# Substitutions in an antibody Fv against DNA damage-inducible protein I

The target is DNA damage-inducible protein I from Escherichia coli O157:H7.

Target sequence: MRIEVTIAKTSPLPAGAIDALAGELSRRIQYAFPDNEGHVSVRYAAANNLSVIGATKEDKQRISEILQETWESADDWFVSE

Starting Fv, with heavy chain (HC) and light chain (LC) each numbered sequentially: VH: QVQLQESGPGLVKPSETLSLTCTVSGFTISKGFLHWVRQAPGKGLEWLGVIYAFGQTAYNTPFTSRLTISVDTSKNQFSLKLSSVTAADTAVYYCARTVLGGFQHWGQGTLVTVSS VL: EIVLTQSPDFQSVTPKEKVTITCRASQSILYENHWYQQKPDQSPKLLIKHGYKLDSGIPSRFSGSGSGTDFTLTINSLEAEDAATYYCQQSDLGISTFGQGTKLEIK

Modelled complex:
């Protein structure tokens, strides 16, 4: 399955946060879906978006929840210094 | 248990700055998404803005020039400043916390009246 | 920018009736739709998370459904205590939008 996340350019993150988000999201998705290889990309764009290709409706919802959990726990995976 | 409580003046004069504080207990403020939401008398809920886990802020478009949200982690408090107020800013102001995007926890609300 | 439009704005209802409230988003972004109940002089109360999940302690007569841009809150057998204003809300990675509200009154 392919997971594409875009972050709005109007809400910029600290330097290195885009790559860190991609890495952490990859780890959490691999843990949640160990039998399904997932490709995760994160980039800036005009709007926030989550696109999931090659997944069921239930899996898409679980991936959205994982994104929200990851977003809300940034202190656990990203250090700005 | 998570609790939020608004505090600040209930009366503000036009053209002045509305200033409110939310005191948070039951979690560490740096760990949550914290919002201000207001409700004018007889009207619906209006989202004002949020402070993110990274200390970043986002504001509802009509308020970008007047609104500041900040945090004081030593006091476990976050605050609202809304400059240049008018009678249209009269509302009940809520501080609130989202969990997975849903507003799980709300303060009791505080009425702020903008009047001469 | 997302706009949420609820329908209806107001409904007068009889106890035991089935009530349906709709929420339409101006565009589909994330699967983060939520529903709230607000009674007079009270803070809003979370009812439905993620379009379908009942929050803890919410009676099973409440249900949510929908996806994409169209979401529905259903009260399958209205009780007098359900007289309130109902709001839908969407979250876009912390940025939030509320619908204009739907007021339910008991006949």
């Amino acid at each position: 399955m392919r997971i594409e996340v875009t972050i709005a350019k109007t809400s910029p993150l600290p330097a290195g946060a885009i790559d860190a988000l991609a890495g952490e999201l990859s780890r959490r998705i691999q843990y949640a879906f160990p039998d399904n290889e997932g490709h995760v990309s994160v980039r800036y764009a005009a709007a926030n978006n989550l696109s999931v290709i090659g997944a069921t409706k239930e899996d898409k919802q679980r991936i959205s929840e994982i994104l929200q959990e990851t977003w809300e726990s940034a202190d656990d995976w990203f250090v700005s210094e | 248990q998570v609790q939020l409580q608004e505090s600040g003046p209930g009366l503000v004069k036009p053209s002045e700055t509305l200033s409110l504080t939310c005191t948070v207990s039951g979690f560490t403020i740096s760990k949550g998404f914290l919002h201000w939401v207001r409700q004018a008398p007889g009207k619906g809920l209006e989202w004002l803005g949020v402070i993110y886990a990274f200390g970043q802020t986002a504001y509802n478009t009509p308020f970008t020039s007047r609104l500041t949200i900040s945090v004081d982690t030593s006091k476990n408090q976050f605050s609202l400043k809304l400059s240049s107020v008018t009678a249209a800013d009269t509302a009940v102001y809520y501080c609130a916390r989202t969990v997975l995007g849903g507003f799980q926890h709300w303060g009791q609300g505080t009425l702020v009246t903008v009047s001469s | 920018e997302i706009v949420l439009t609820q329908s209806p704005d107001f409904q007068s209802v009889t106890p035991k009736e089935k009530v349906t409230i709709t929420c339409r988003a101006s565009q589909s972004i994330l699967y983060e739709n939520h529903w709230y109940q607000q009674k007079p002089d009270q803070s809003p109360k979370l009812l439905i998370k993620h379009g379908y999940k009942l929050d803890s302690g919410i009676p099973s007569r409440f249900s949510g459904s929908g996806s994409g841009t169209d979401f529905t809150l259903t009260i399958n057998s209205l009780e007098a205590e359900d007289a309130a204003t109902y709001y839908c809300q969407q979250s876009d990675l912390g940025i939030s939008t509320f619908g204009q509200g739907t007021k339910l009154e008991i006949k």

Every structure and binding outcome here is computed rather than measured.

## Trial 1: HC Q56V

HC Q56, in CDR-H2, only grazes target loop residues P12 and P14. If we introduce HC Q56V, we see steady predicted binding, and the starting design remains the baseline.

The valine rests against target P14, while HC F54 loses target L13, P14 and A74 and picks up D75. The gains and losses may cancel.

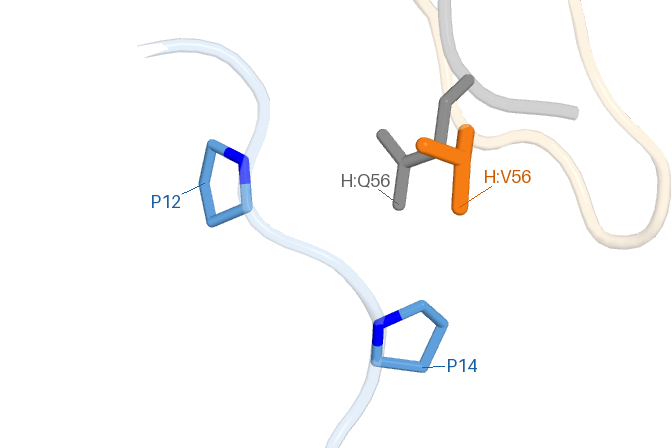
HC Q56V beside target P12 and P14, with the old side chain gray, the new one orange and target residues blue. Here and below, any dashes link polar atoms that lie close in one sampled model; the text follows the consensus of the predictions, so the two can differ.

## Trial 2: HC F54Y/LC I29S/LC L93M

HC F54 sits against a hydrophobic patch made of target L13, P14, A74, W77 and F78. LC L93 contacts target N48, L67 and W71, and LC I29 has no steady partner. For this variant, the predicted result is a large loss relative to the baseline.

No reliable pose emerges. A hydroxyl may suit the hydrophobic patch poorly, but any of the three substitutions could be responsible.

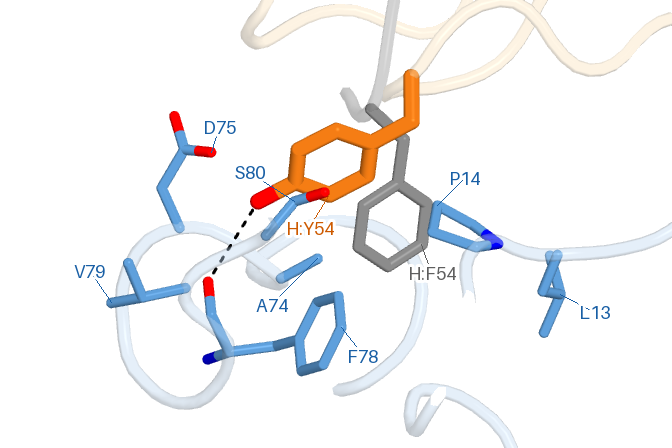
HC F54Y with target residues including L13, P14, A74 and F78.

## Trial 3: HC A58T/LC Y52S/LC I95T

HC A58 makes no lasting contact. LC Y52 brushes target Q61 and E65, and LC I95 brushes target S11 and N48. The variant's predicted binding falls far below the baseline.

The Fv cannot be placed with confidence, and the faint original contacts do not explain so large a loss.

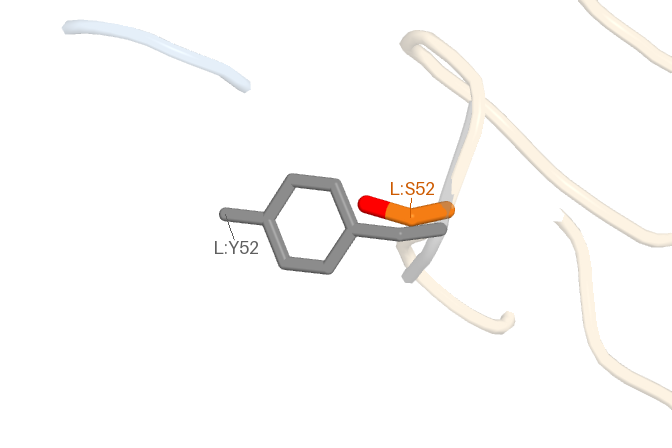
LC Y52S, with the old binder laid onto the new pose.

## Trial 4: LC K53S

LC K53, in CDR-L2, forms a salt bridge with target E65. The binder with LC K53S is predicted to match the baseline, so the substitution is not kept.

Serine gives up the bridge, while hydrogen bonds appear from HC S30 and K31 to target D75 and from HC Y52 to target S11. Either the bridge contributes little or these bonds offset its loss.

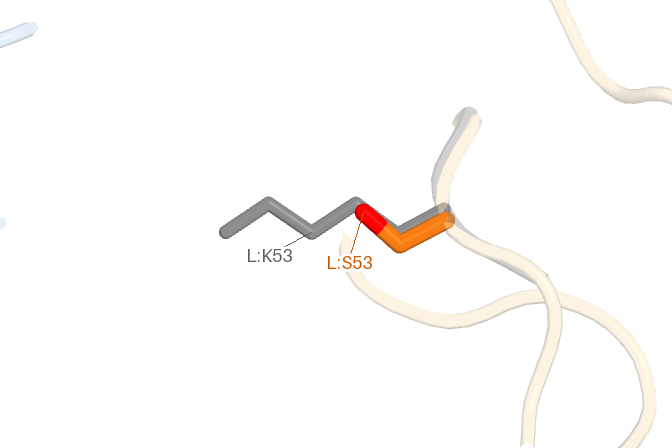
LC K53S, with the old binder superimposed on the new pose.

## Trial 5: HC Q56L/LC L30D/LC G94Y

HC Q56 skims target P12 and P14, LC L30 leans on target L50, and LC G94, in CDR-L3, just reaches target W71. If we introduce all three substitutions, we see tighter predicted binding, and this variant becomes the baseline.

The pose shifts. HC L56 meets target S11, L13 and W71, while LC Y94 lies against target N48 and N49 and hydrogen-bonds to W71. LC D30 only grazes target K57. Enclosing the tryptophan with both chains plausibly helps, though no substitution is isolated.

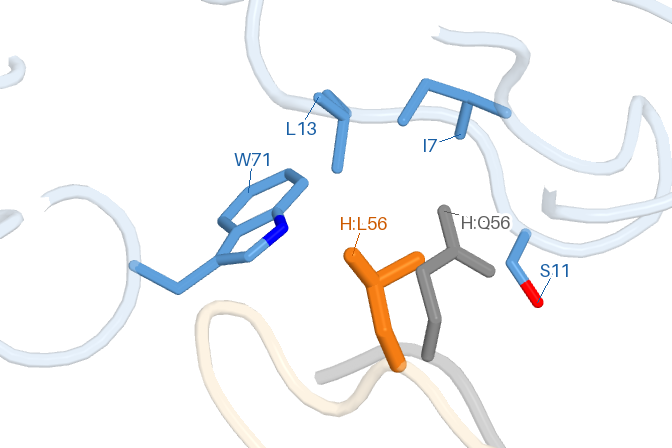
HC Q56L with target I7, S11, L13 and W71.

## Trial 6: HC L100E/HC G101I/LC Y31L/LC E32F

In CDR-H3, HC L100 contacts target E65, and HC G101 makes a backbone hydrogen bond to target Q68. In CDR-L1, LC Y31 touches target Q61, and LC E32 hydrogen-bonds to it while lying near the like-charged target E65. The computed result is a loss of binding relative to the baseline.

HC I101 meets target E65, LC L31 meets target K60 and Q61, and LC F32 meets target L50 and S64. HC E100 gains a backbone hydrogen bond to target E72 but sits close to E69, where repulsion may be costly. The pose also shifts, and HC F54 loses target L13 and W71.

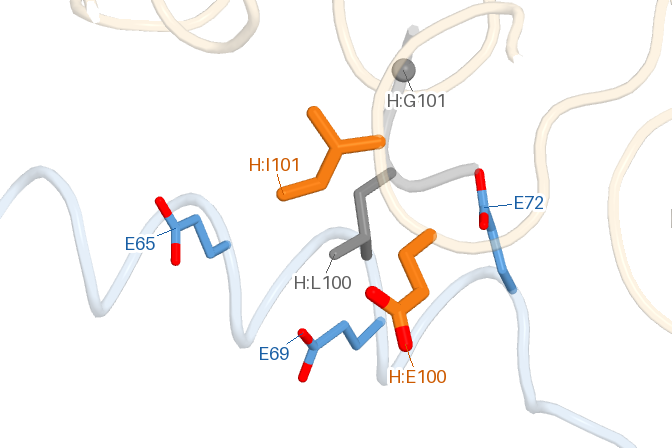
HC L100E/HC G101I with target E65, E69 and E72.

## Trial 7: HC K31N

HC K31, in CDR-H1, has only slight contact with target E72 and D75. The HC K31N variant's predicted binding parallels the baseline, which stays unchanged.

Asparagine settles against target E72 and HC R97 forms a salt bridge with it, while LC L93 loses target L67 and Q68. The lysine's charge appears dispensable despite its acidic neighbors.

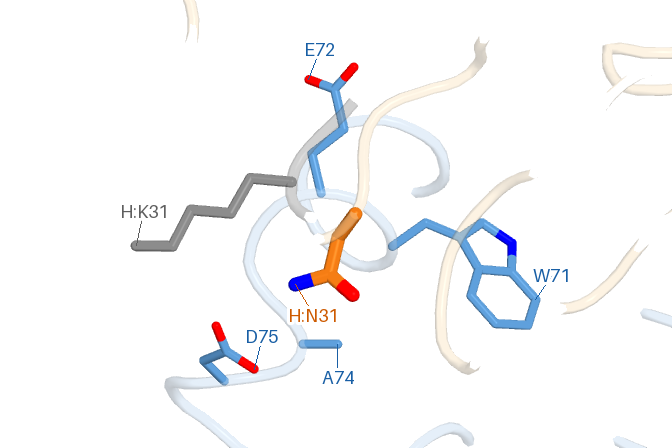
HC K31N with target W71, E72, A74 and D75.

## Trial 8: HC G101I/LC Y31L/LC E32L

HC G101 has its backbone hydrogen bond to target Q68, and LC Y31 and E32 both engage target Q61. The binder with these substitutions is predicted to underperform the baseline.

HC I101 contacts target E65, which HC L100 loses. LC L31 reaches target K57, K60 and Q61, while LC L32 finds no steady partner. The lost hydrogen bonds may matter, as may HC F54 leaving target W77. This also suggests that HC L100E is not the only liability in trial 6.

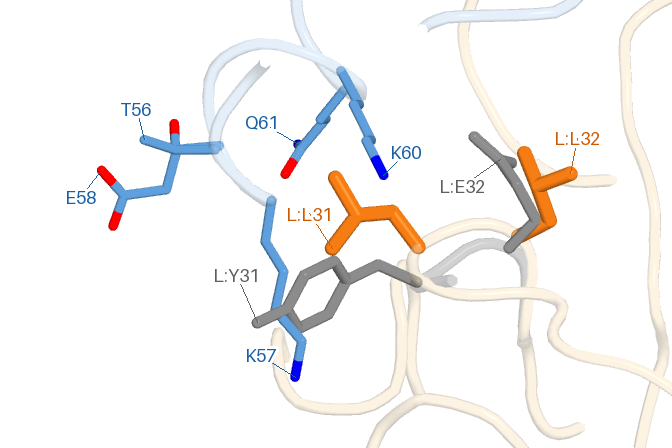
LC Y31L/LC E32L with target T56, K57, E58, K60 and Q61.

## Trial 9: LC Y31Q

LC Y31 rests against Q61 on the target's helix. If we introduce LC Y31Q, modelled binding holds steady, and the baseline is retained.

Glutamine keeps that contact, so the aromatic ring seems unnecessary. In a shifted pose, HC K31 gains a salt bridge to target D76 and HC L100 engages target E69 and E72, perhaps balancing what HC F54 loses at target L13, W71 and W77.

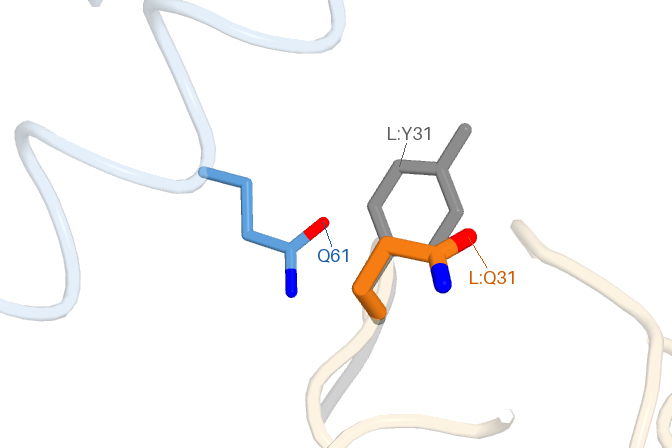
LC Y31Q with target Q61.

## Trial 10: HC A53L/LC D30Q/LC Y94R

HC A53 touches target W71, and LC D30 grazes target K57. LC Y94 contacts target N48 and N49 and hydrogen-bonds to W71. When binding is modelled, the result is a large loss relative to the baseline.

There is no trustworthy pose to inspect. Two substitutions border target W71, so crowding by leucine or the exchange of a ring for a charge could be the cause.

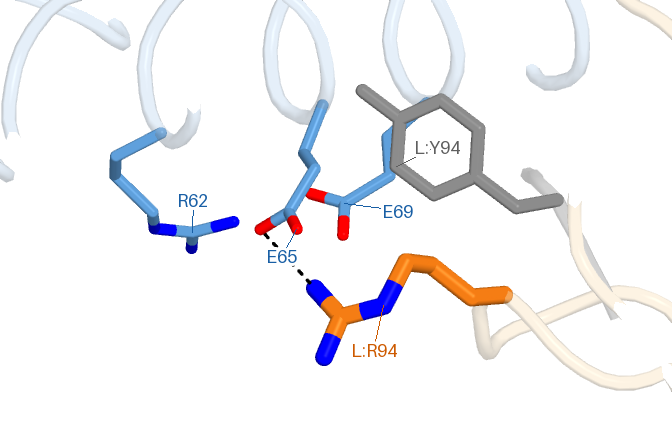
LC Y94R with target R62, E65 and E69.

## Trial 11: HC K31N/HC F54I/LC Y94W

HC K31 skims target E72 and D75, HC F54 covers the hydrophobic patch and target W71, and LC Y94 hydrogen-bonds to that tryptophan. The variant's predicted binding underperforms the baseline.

Its pose is uncertain. Because HC K31N alone is neutral, suspicion falls on the other two: isoleucine offers less surface than phenylalanine, and tryptophan is bulkier than tyrosine and lacks its hydroxyl.

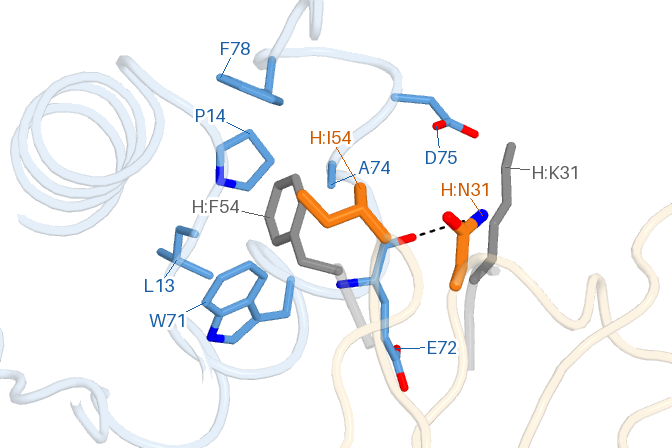
HC K31N/HC F54I with target residues including L13, P14, W71, E72 and F78.

## Trial 12: HC T98S

HC T98, in CDR-H3, lightly touches target E72. In the prediction, the binder with HC T98S probably underperforms the baseline, so threonine stays.

Serine makes only faint contact with target Q68 and E72, and HC F33 loses target E72. Threonine's methyl group may help shape the loop, but the evidence is weak.

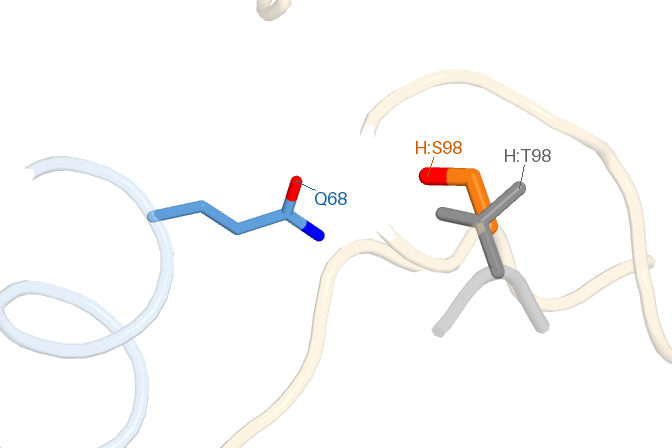
HC T98S with target Q68.

## Trial 13: HC A58N/HC G101I/LC E32L/LC I95T

HC A58 and LC I95 have no steady partners, and HC G101 bonds to target Q68 through its backbone. LC E32 hydrogen-bonds to target Q61, close to the acidic E65. If we introduce these four substitutions, we see much tighter predicted binding, and all four enter the baseline.

HC N58 lies against target N48 and hydrogen-bonds to it. HC I101 contacts target S64 and keeps the bond to Q68, which also gains backbone hydrogen bonds with HC T98 and L100. LC L32 and T95 make no lasting contact.

The added bonds and relief of charge repulsion may both help. However, HC G101I/LC E32L also appears in the losing trial 8, so the accompanying residues seem to matter.

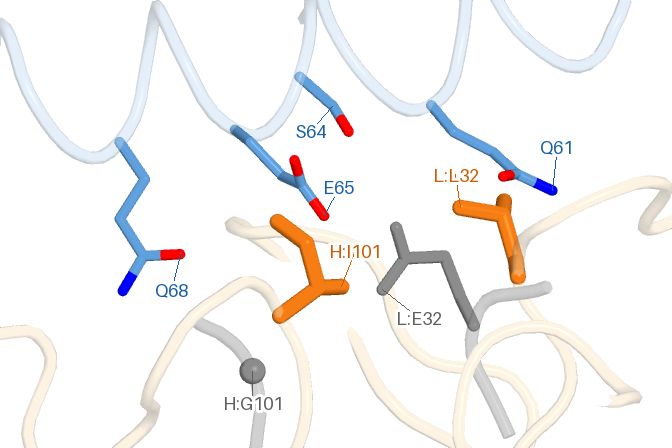
HC G101I/LC E32L with target Q61, S64, E65 and Q68.

## Trial 14: LC Y31L

LC Y31 now lies across target K57, K60 and Q61. For LC Y31L, the predicted result is a gain in binding over the baseline, and it is carried forward.

Leucine contacts target K57 and E58, and LC D30 also closes on target K57. HC T98 adds a hydrogen bond to target Q68 as HC L100 loses one. The smaller side chain may let CDR-L1 sit more snugly.

This design differs from the trial 8 variant only by HC A58N/LC I95T, so that pair turns a predicted loss into a gain. HC N58, with its direct contact, is the likelier contributor.

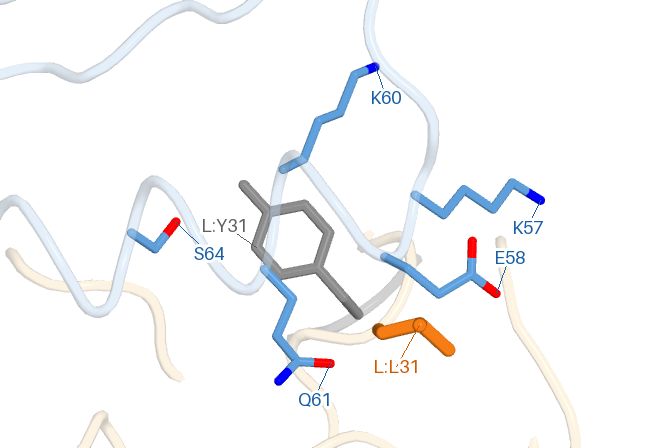
LC Y31L with target K57, E58, K60, Q61 and S64.

## Trial 15: HC K31N/HC T98M/LC L93V

HC K31 grazes target E72 and D75. HC T98 hydrogen-bonds to target Q68 through backbone and side chain, and LC L93 rests on target L67 and Q68. The variant's computed binding underperforms the baseline by a wide margin.

HC N31 contacts target E72 and S73, HC M98 loses the bonds to target Q68, and LC V93 touches target W71 instead. The pose shifts, taking HC Y52 and F54 off that tryptophan. Methionine's missing hydroxyl and valine's shorter reach are both plausible causes.

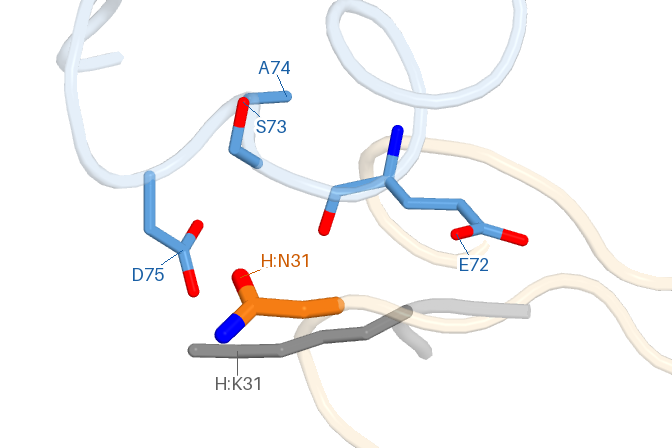
HC K31N with target E72, S73, A74 and D75.

## Trial 16: HC K31D/HC F54Y/LC K53A

HC K31 lies at the edge of target E72 and D75, HC F54 fills the hydrophobic patch, and LC K53 just reaches target Q61. The binder with these substitutions is predicted to fall far short of the baseline.

No dependable pose is found. HC F54Y again accompanies a large loss, as in trial 2, although placing aspartate beside acidic target residues could also contribute.

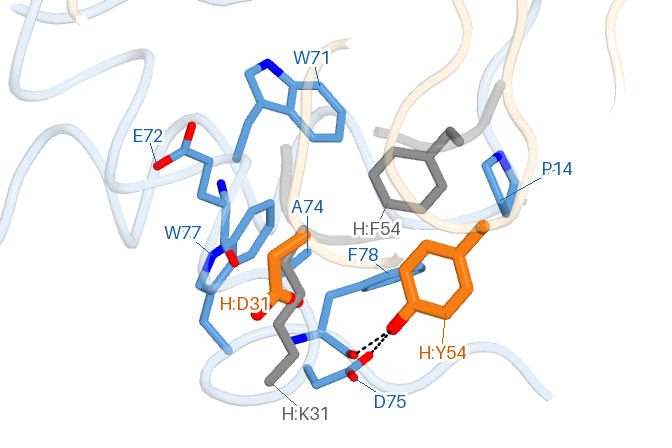
HC K31D/HC F54Y with target residues including P14, W71, E72, D75 and F78.

## The best design

The trial 14 design is the best overall, with predicted binding far better than the start and a confidently modelled interface. It carries HC Q56L/A58N/G101I and LC L30D/Y31L/E32L/G94Y/I95T.

Final sequence: VH: QVQLQESGPGLVKPSETLSLTCTVSGFTISKGFLHWVRQAPGKGLEWLGVIYAFGLTNYNTPFTSRLTISVDTSKNQFSLKLSSVTAADTAVYYCARTVLIGFQHWGQGTLVTVSS VL: EIVLTQSPDFQSVTPKEKVTITCRASQSIDLLNHWYQQKPDQSPKLLIKHGYKLDSGIPSRFSGSGSGTDFTLTINSLEAEDAATYYCQQSDLYTSTFGQGTKLEIK

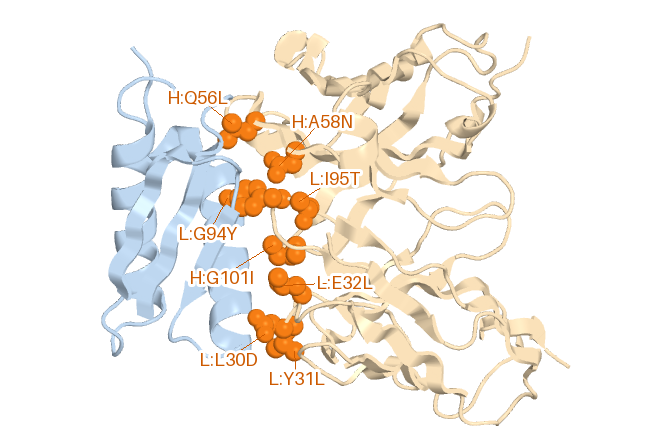
The final complex, with the target pale blue, the binder pale orange and side chains that differ from the start as orange spheres.

## What this target wants from a binder

The predictions favor hydrophobic and aromatic cover around target W71 and the adjoining L13, P14, A74, W77 and F78. Phenylalanine at HC 54 spans this patch, supported at the tryptophan by HC F33, Y52, A53 and L56 and a hydrogen-bonding tyrosine at LC 94.

Along the target helix from S64 to E69, they favor aliphatic side chains at HC 100, HC 101 and LC 93, with threonine at HC 98 bonding to target Q68. Asparagine at HC 58 and HC Y52 supply hydrogen bonds to target N48. Near target K57, leucine is preferred to tyrosine at LC 31 once the trial 13 substitutions are present, and LC D30 forms a salt bridge with target K60.

The predictions disfavor variants that replace HC F54, HC T98, LC L93 or LC Y94, enlarge HC A53, or put acidic side chains near target E69, E72 and D75. Most of that evidence comes from combined substitutions, so individual blame remains an inference. The lysines at HC 31 and LC 53 can each give way to a neutral polar residue, which suggests that close packing and well-placed hydrogen bonds matter more here than those positive charges.